Engineer: What is the target, and where is the site?

Analyst: It is a leucine rich repeat variant from Bifidobacterium, possibly a single domain. The site spans helices and adjoining loops, mixing exposed leucines with acidic side chains.

Engineer: The binder is a nanobody, numbered sequentially rather than by an antibody scheme.

Target: MAEGRAPPPEPPLVPTALMATDPETDPSILWTIAREEPRLRRWLVANPAASPALLETVSQLGGPGVRRALEVLLDEGDGNQSSLSSSTAKA

Starting nanobody: QVQLVESGGGLVQAGGSLRLSCTASGRTIDTFIMAWFRQAPGKERDRVSAINWSGIVTWYHDSVKGRFTISRDNAKNTVYLQMNSLKPEDTAVYYCAASEGIGVRYEEDYDYWGQGTQVTVSS

In silico complex, binder last:
Amino acid sequence: MAEGRAPPPEPPLVPTALMATDPETDPSILWTIAREEPRLRRWLVANPAASPALLETVSQLGGPGVRRALEVLLDEGDGNQSSLSSSTAKA
Amino acid sequence: QVQLVESGGGLVQAGGSLRLSCTASGRTIDTFIMAWFRQAPGKERDRVSAINWSGIVTWYHDSVKGRFTISRDNAKNTVYLQMNSLKPEDTAVYYCAASEGIGVRYEEDYDYWGQGTQVTVSS
Repeated sequence: MAEGRAPPPEPPLVPTALMATDPETDPSILWTIAREEPRLRRWLVANPAASPALLETVSQLGGPGVRRALEVLLDEGDGNQSSLSSSTAKA
Repeated sequence: QVQLVESGGGLVQAGGSLRLSCTASGRTIDTFIMAWFRQAPGKERDRVSAINWSGIVTWYHDSVKGRFTISRDNAKNTVYLQMNSLKPEDTAVYYCAASEGIGVRYEEDYDYWGQGTQVTVSS
């Protein structure tokens, strides 16, 4: 079925939550997600490689679930898990 | 590189209010998560409140929820702590702190600290 694989989506790369959370995702893709994908912004908060600048932008732009994800970050930055794994490496 | 200066502390009777200010110089605070800590005599320094870069997301220790409000004005390079319904147990030195990172619960997570301002709440 030839057109069943209408291969040319003109739109750019279709980001996913997996890409948003993957520490190896190219930073340019993370920034595209932040600017263009409100539904995925909350997942950037979970990305271990997300820079403070990226998360600042996510916070300013908002989106579904972003406030809750950032609240966990501020509270959970107690880091039972991140404190245990990074108790000496916050600097 | 970044200096934080607190002001607004003082003596107030229980039930009263104070507003602390923390003004930064050297760099703008818009890239920092900001927090207030306090340390009472003989106690560890504890985080009282924190606020994210835009001011939209905040955190409060349970002992101050409903009474204290943190806010920031990035244009004035200043963070505030409005303290209402003060109790004698709020007596402490209050410190403003700034973090360049995203782990922000503990003292070691903060890169810059103010000198502290004394708040004394008389019964």

Analyst: All the structures and binding effects here, however plausible, are computed rather than measured. The starting nanobody has no reliable bound pose.

Engineer: Would I regret ordering Trp53Met in CDR2 with Ile102Phe in CDR3?

Analyst: Probably; predicted binding gets worse. Neither version docks convincingly, so contacts can't explain it, and neither substitution can be singled out.

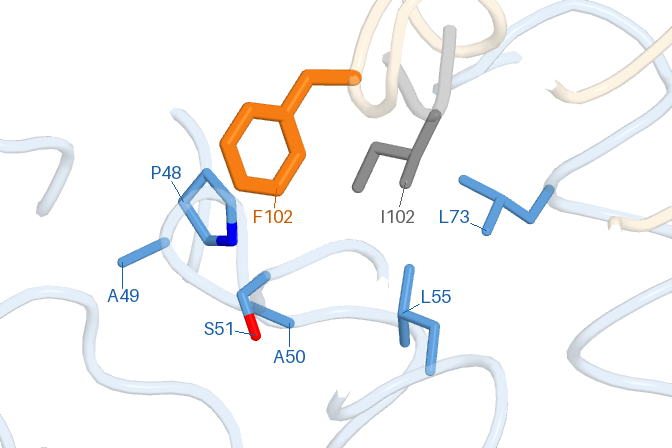
Ile102Phe near target Leu55 and Leu73, with the old side chain gray, the new one orange and target residues blue. These views use one predicted model apiece and draw its polar contacts as dashes; the description keeps to bonds found in a majority of the models.

Engineer: Would Arg105Ile in CDR3 hurt the grip?

Analyst: Yes, it is expected to weaken it. Losing a positive charge may be unhelpful against an acidic target, but there is still no dependable pose.

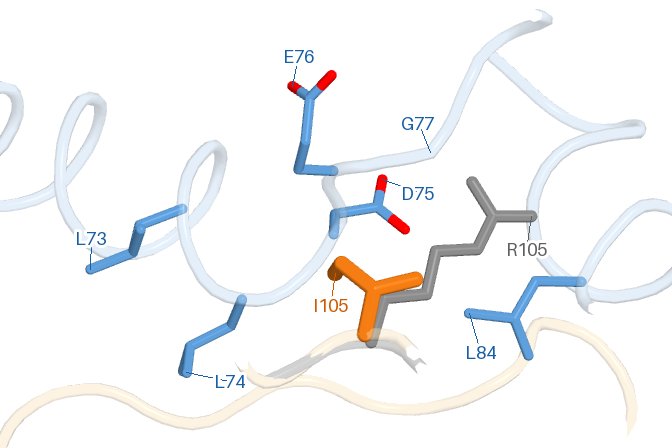
Arg105Ile overlaid near target Asp75 and Glu76.

Engineer: How do Val57Arg and Trp59Tyr in CDR2 look together?

Analyst: Poor; modelled binding deteriorates. The pair adds charge and shrinks an aromatic ring, but without a settled pose the cause is unclear.

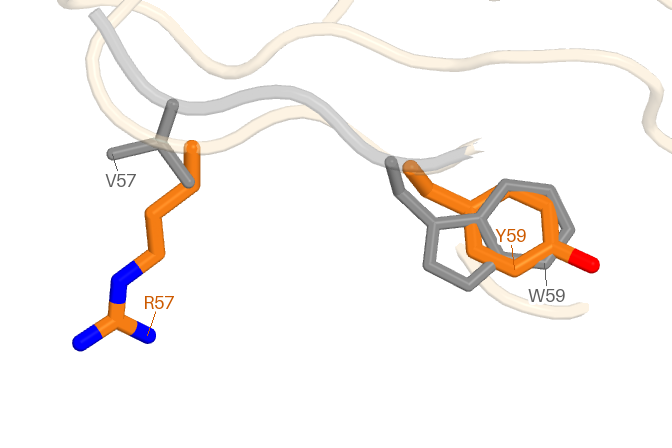
Val57Arg and Trp59Tyr, with no target residue close enough to draw.

Engineer: Is Gly103Arg in CDR3 one I'd regret?

Analyst: No, predicted binding improves greatly, making this the current lead. A credible pose appears, with Arg103 resting against target Leu73, Glu76 and Gly77 and forming a salt bridge to Glu76. A long, positive side chain plausibly suits this acidic loop, where glycine offers nothing to reach with.

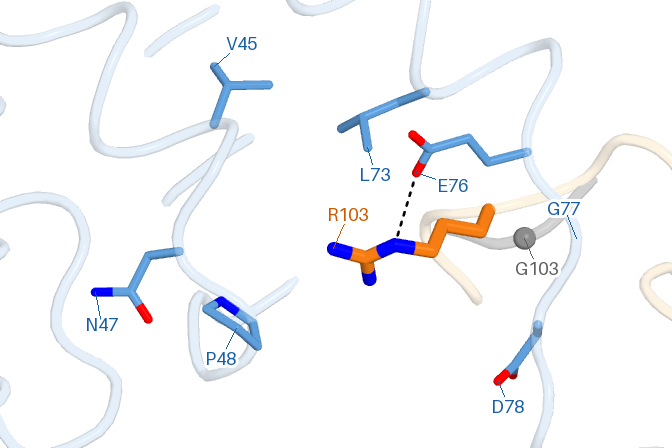
Gly103Arg beside target Leu73, Glu76 and Gly77.

Engineer: Would Ile33Tyr in CDR1 loosen its hold?

Analyst: Yes, the prediction is weaker binding. Both side chains touch target Leu74, but the pose shifts, perhaps to fit the ring. Binder Asn52 gains a hydrogen bond to target Glu56, while binder Arg47 loses its salt bridge to Asp75 and Ser54 its hydrogen bond to Ser59.

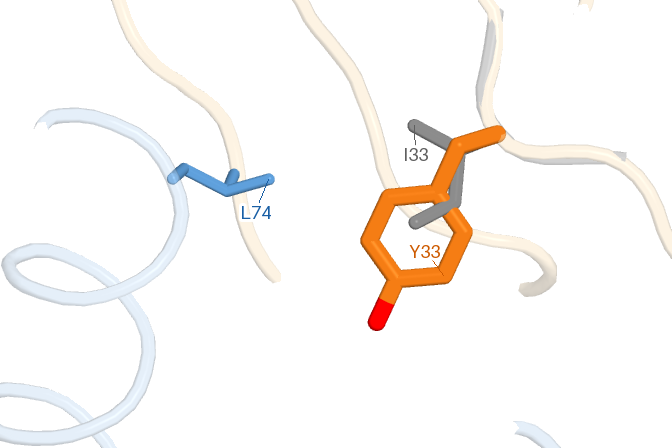
Ile33Tyr beside target Leu74.

Engineer: What about Arg105Tyr?

Analyst: Very poor; computed binding falls sharply. In the current lead, Arg105 lies against target Asp75 and Glu76, with a backbone-to-backbone hydrogen bond to Glu76. With tyrosine, no reliable pose remains.

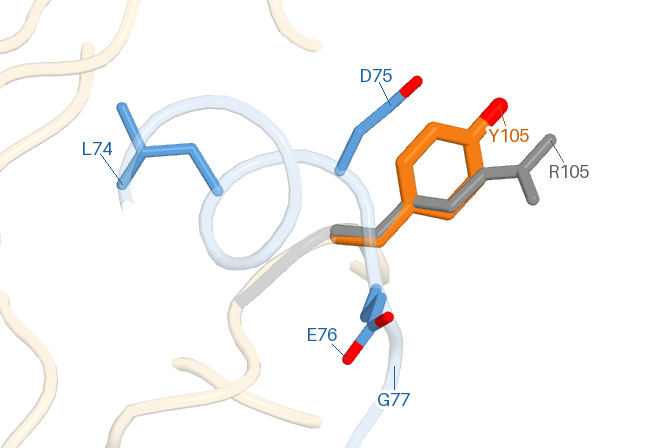
Arg105Tyr overlaid on the lead's pose near target Asp75 and Glu76.

Engineer: Would I regret Arg105His?

Analyst: Probably; predicted binding is far worse, and the pose is again lost. Histidine is shorter and mostly neutral, so this acidic stretch may need arginine's reach and charge.

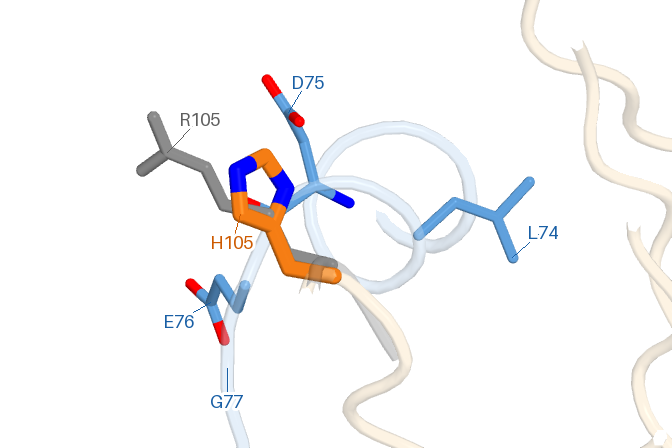
Arg105His overlaid on the lead's pose near target Asp75 and Glu76.

Engineer: Would Asp109Ser in CDR3 hurt the grip?

Analyst: No, predicted binding holds about steady. Asp109 hydrogen-bonds to the backbone of target Asp78, which serine only grazes. Binder Val104 loses contact with target Leu74, but Trp59 gains a hydrogen bond to Asp75, possibly compensating. The current lead keeps Asp109.

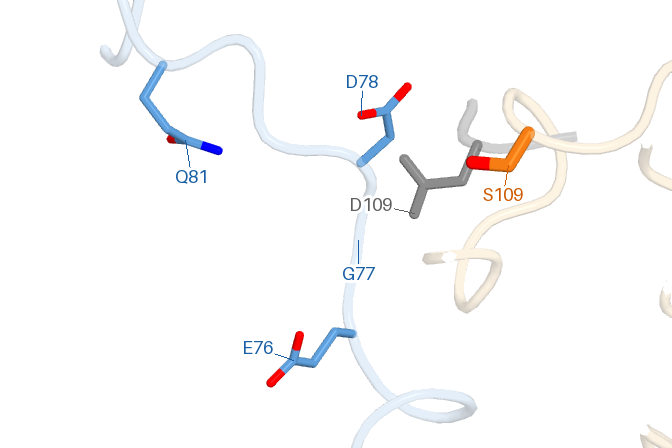
Asp109Ser near target Asp78 and Gln81.

Engineer: How does neighboring Glu108Ser look?

Analyst: Unremarkable, with modelled binding about the same. Glu108 only brushes target Gln81 and serine makes no lasting contact, so little seems at stake. Glu108 stays.

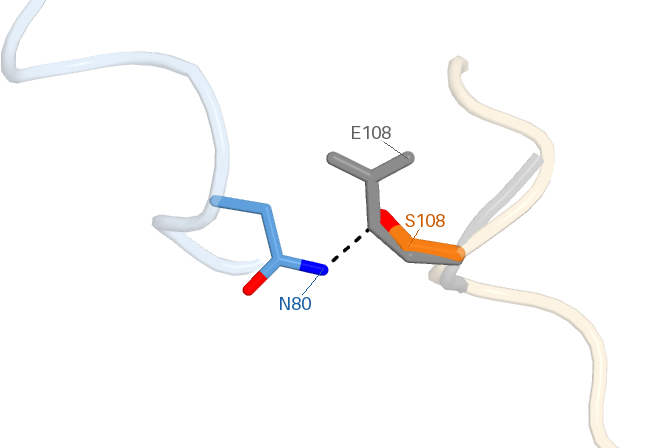
Glu108Ser near target Asn80.

Engineer: Is Tyr110Phe, also in CDR3, something I'd regret?

Analyst: Probably; predicted binding gets much worse, though neither residue steadily touches the target. Elsewhere, binder Arg47 loses its salt bridge to target Asp75, Ile102 leaves Leu73, and Arg103 stops packing against Glu76. The hydroxyl may help shape CDR3, but that is an inference.

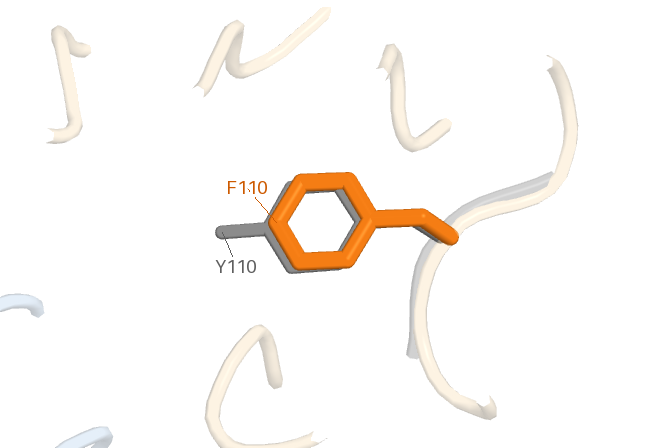
Tyr110Phe, with no target residue near enough to show.

Engineer: Would Ile33Ser cost any grip?

Analyst: Yes, binding is expected to weaken. Small, polar serine gives up isoleucine's hydrophobic contact with target Leu74, and binder Asn52 loses its hydrogen bond to target Ser59.

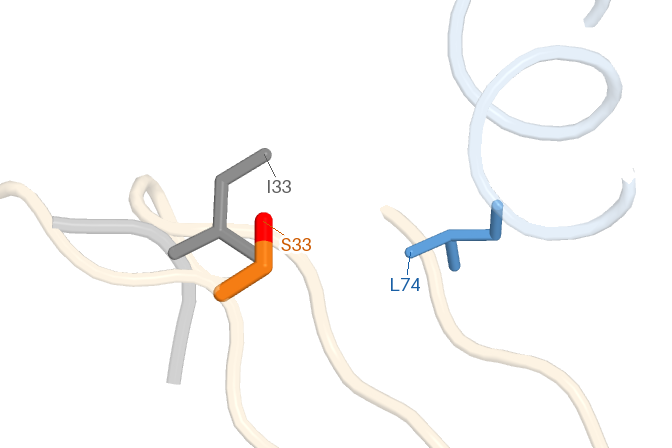
Ile33Ser beside target Leu74.

Engineer: How does Thr31Lys in CDR1 with Ser54His in CDR2 look?

Analyst: Promising; predicted binding improves, and the pair joins the current lead. Thr31 scarcely reaches target Glu56, whereas the longer, positive Lys31 forms a salt bridge with it. His54 trades serine's hydrogen bond to target Ser59 for one to Glu56, and packs against Glu56 and Gln60. This step alone can't divide the credit.

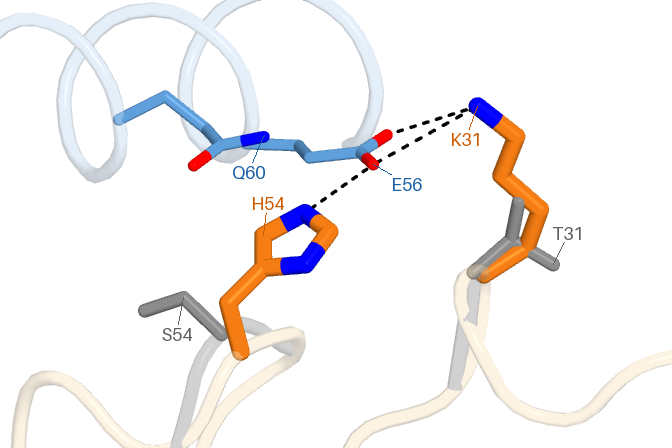
Thr31Lys and Ser54His near target Glu56 and Gln60.

Engineer: Would I regret reverting just one, with Lys31Thr?

Analyst: Probably; computed binding gets worse. The salt bridge to target Glu56 fades to a glancing touch. So lysine contributes in its own right and stays, while histidine's share is unresolved.

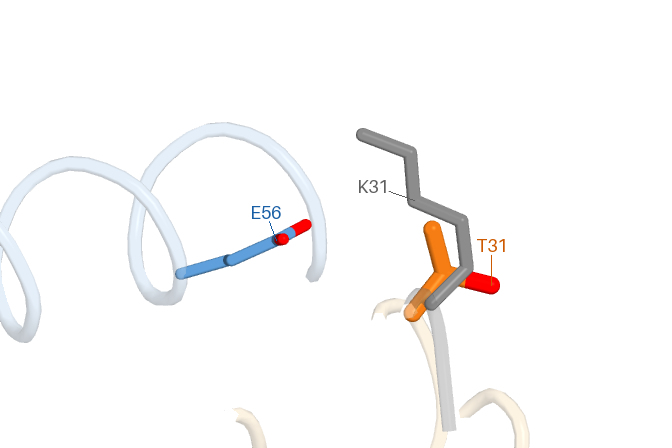
Lys31Thr beside target Glu56.

Engineer: Would Ile33Thr hurt the grip?

Analyst: Yes, severely, in the prediction. Isoleucine's contact with target Leu74 gives way to no trustworthy pose at all. Threonine is branched too, but smaller and polar. Taken with serine and tyrosine, this suggests a need for a medium-sized hydrophobic side chain.

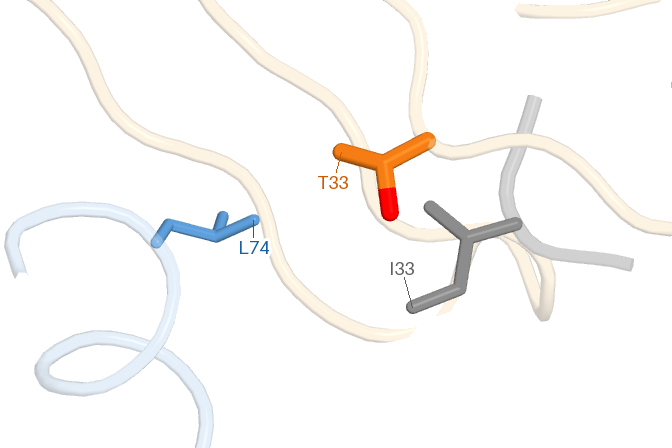
Ile33Thr beside target Leu74.

Engineer: How about Asn52Asp with Thr58Tyr, both in CDR2?

Analyst: Very poor; modelled binding drops steeply and the pose becomes unreliable. In the current lead, Asn52 hydrogen-bonds to target Ser59 and Thr58 just skims Leu74. Added negative charge or added bulk could be responsible.

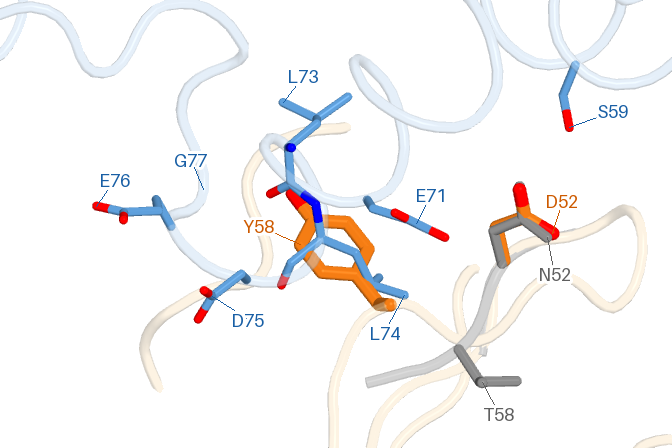
Asn52Asp and Thr58Tyr overlaid on the lead's pose near target Ser59 and Leu74.

Engineer: Would I regret Ile102Phe on its own?

Analyst: Probably; predicted binding is far worse. Phenylalanine keeps isoleucine's contacts with target Pro52 and Leu55 and adds Leu73, so the contacts don't explain the drop. The ring may be too bulky.

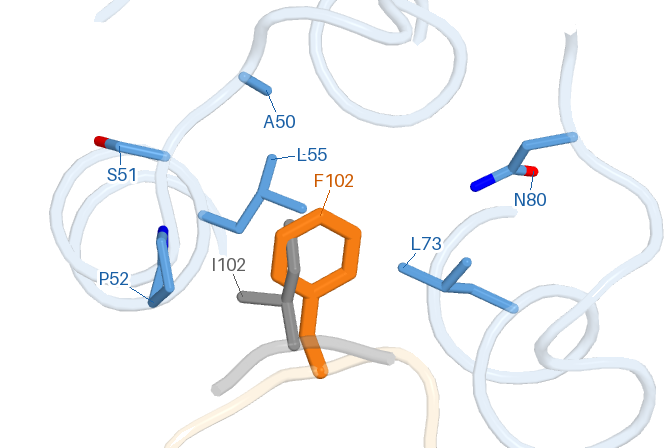
Ile102Phe among target Pro52, Leu55 and Leu73.

Engineer: Would Arg103Lys weaken the hold?

Analyst: No, it is expected to stay about level. In the current lead's model, Arg103 rests on target Gly77, while lysine rests on Asp78. Length and positive charge may matter more than any particular salt bridge. Arginine stays.

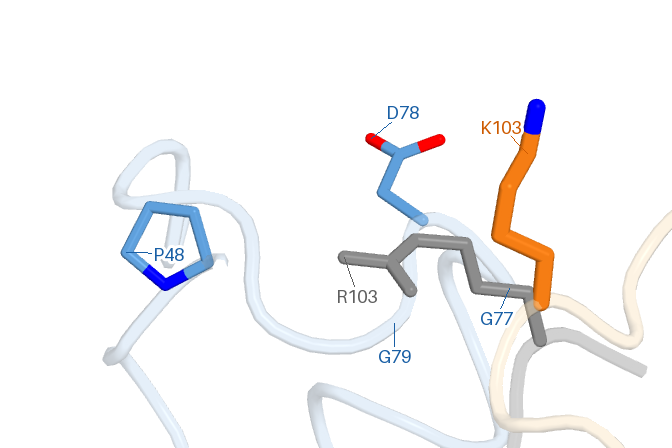
Arg103Lys near target Gly77 and Asp78.

Engineer: How does Ile102Val look?

Analyst: Promising; predicted binding improves, so this becomes the current lead. Valine keeps target Pro52 and Leu55 and adds Leu73. Phenylalanine touches the same residues, so the benefit likely comes from a smaller side chain seating better. Binder Arg105 also gains a salt bridge to target Asp75, although Asp109 now sits near the like-charged Asp78.

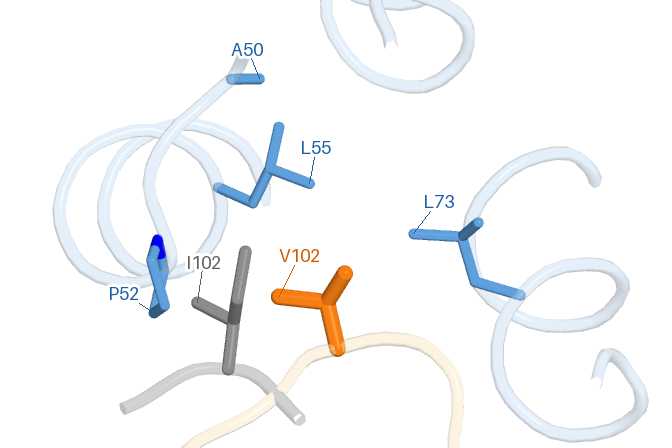
Ile102Val among target Pro52, Leu55 and Leu73.

Engineer: Which design is best overall?

Analyst: The one carrying Thr31Lys, Ser54His, Ile102Val and Gly103Arg. It is predicted to bind far better than the start, with a confidently modelled interface.

Final nanobody: QVQLVESGGGLVQAGGSLRLSCTASGRTIDKFIMAWFRQAPGKERDRVSAINWHGIVTWYHDSVKGRFTISRDNAKNTVYLQMNSLKPEDTAVYYCAASEGVRVRYEEDYDYWGQGTQVTVSS

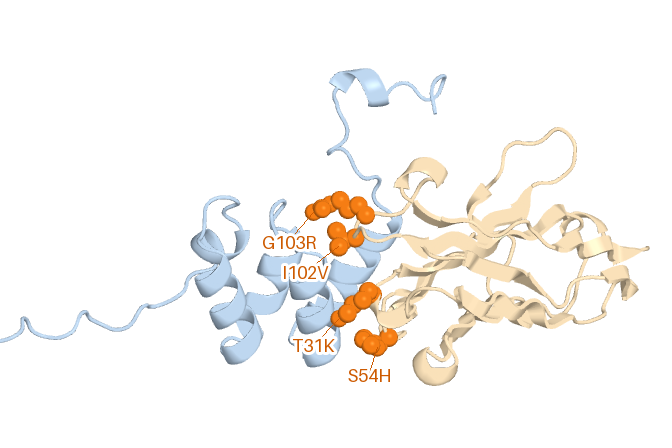
The final complex, with the target pale blue, the binder pale orange and the changed side chains as orange spheres.

Engineer: So what does this target want from a binder?

Analyst: The predictions favor positive side chains facing its acidic residues: binder Lys31 at target Glu56, arginine or lysine at 103 along the Glu76 to Asp78 loop, and Arg105 at Asp75, which framework Arg47 also engages. Binder Val104 and Arg105 add backbone hydrogen bonds to Glu76.

On the hydrophobic surface they favor modest aliphatic residues, with binder Ile33 on target Leu74 and Val102 on Pro52, Leu55 and Leu73. In CDR2, Trp53, Val57 and Trp59 supply packing and Asn52 and His54 hydrogen bonds, though none is tested alone. Binder positions 108 and 109 tolerate serine.

The predictions argue against aromatic rings at binder positions 33 and 102, small polar residues at 33, replacing Arg105, and removing the hydroxyl of Tyr110, even though that residue makes no steady contact with the target.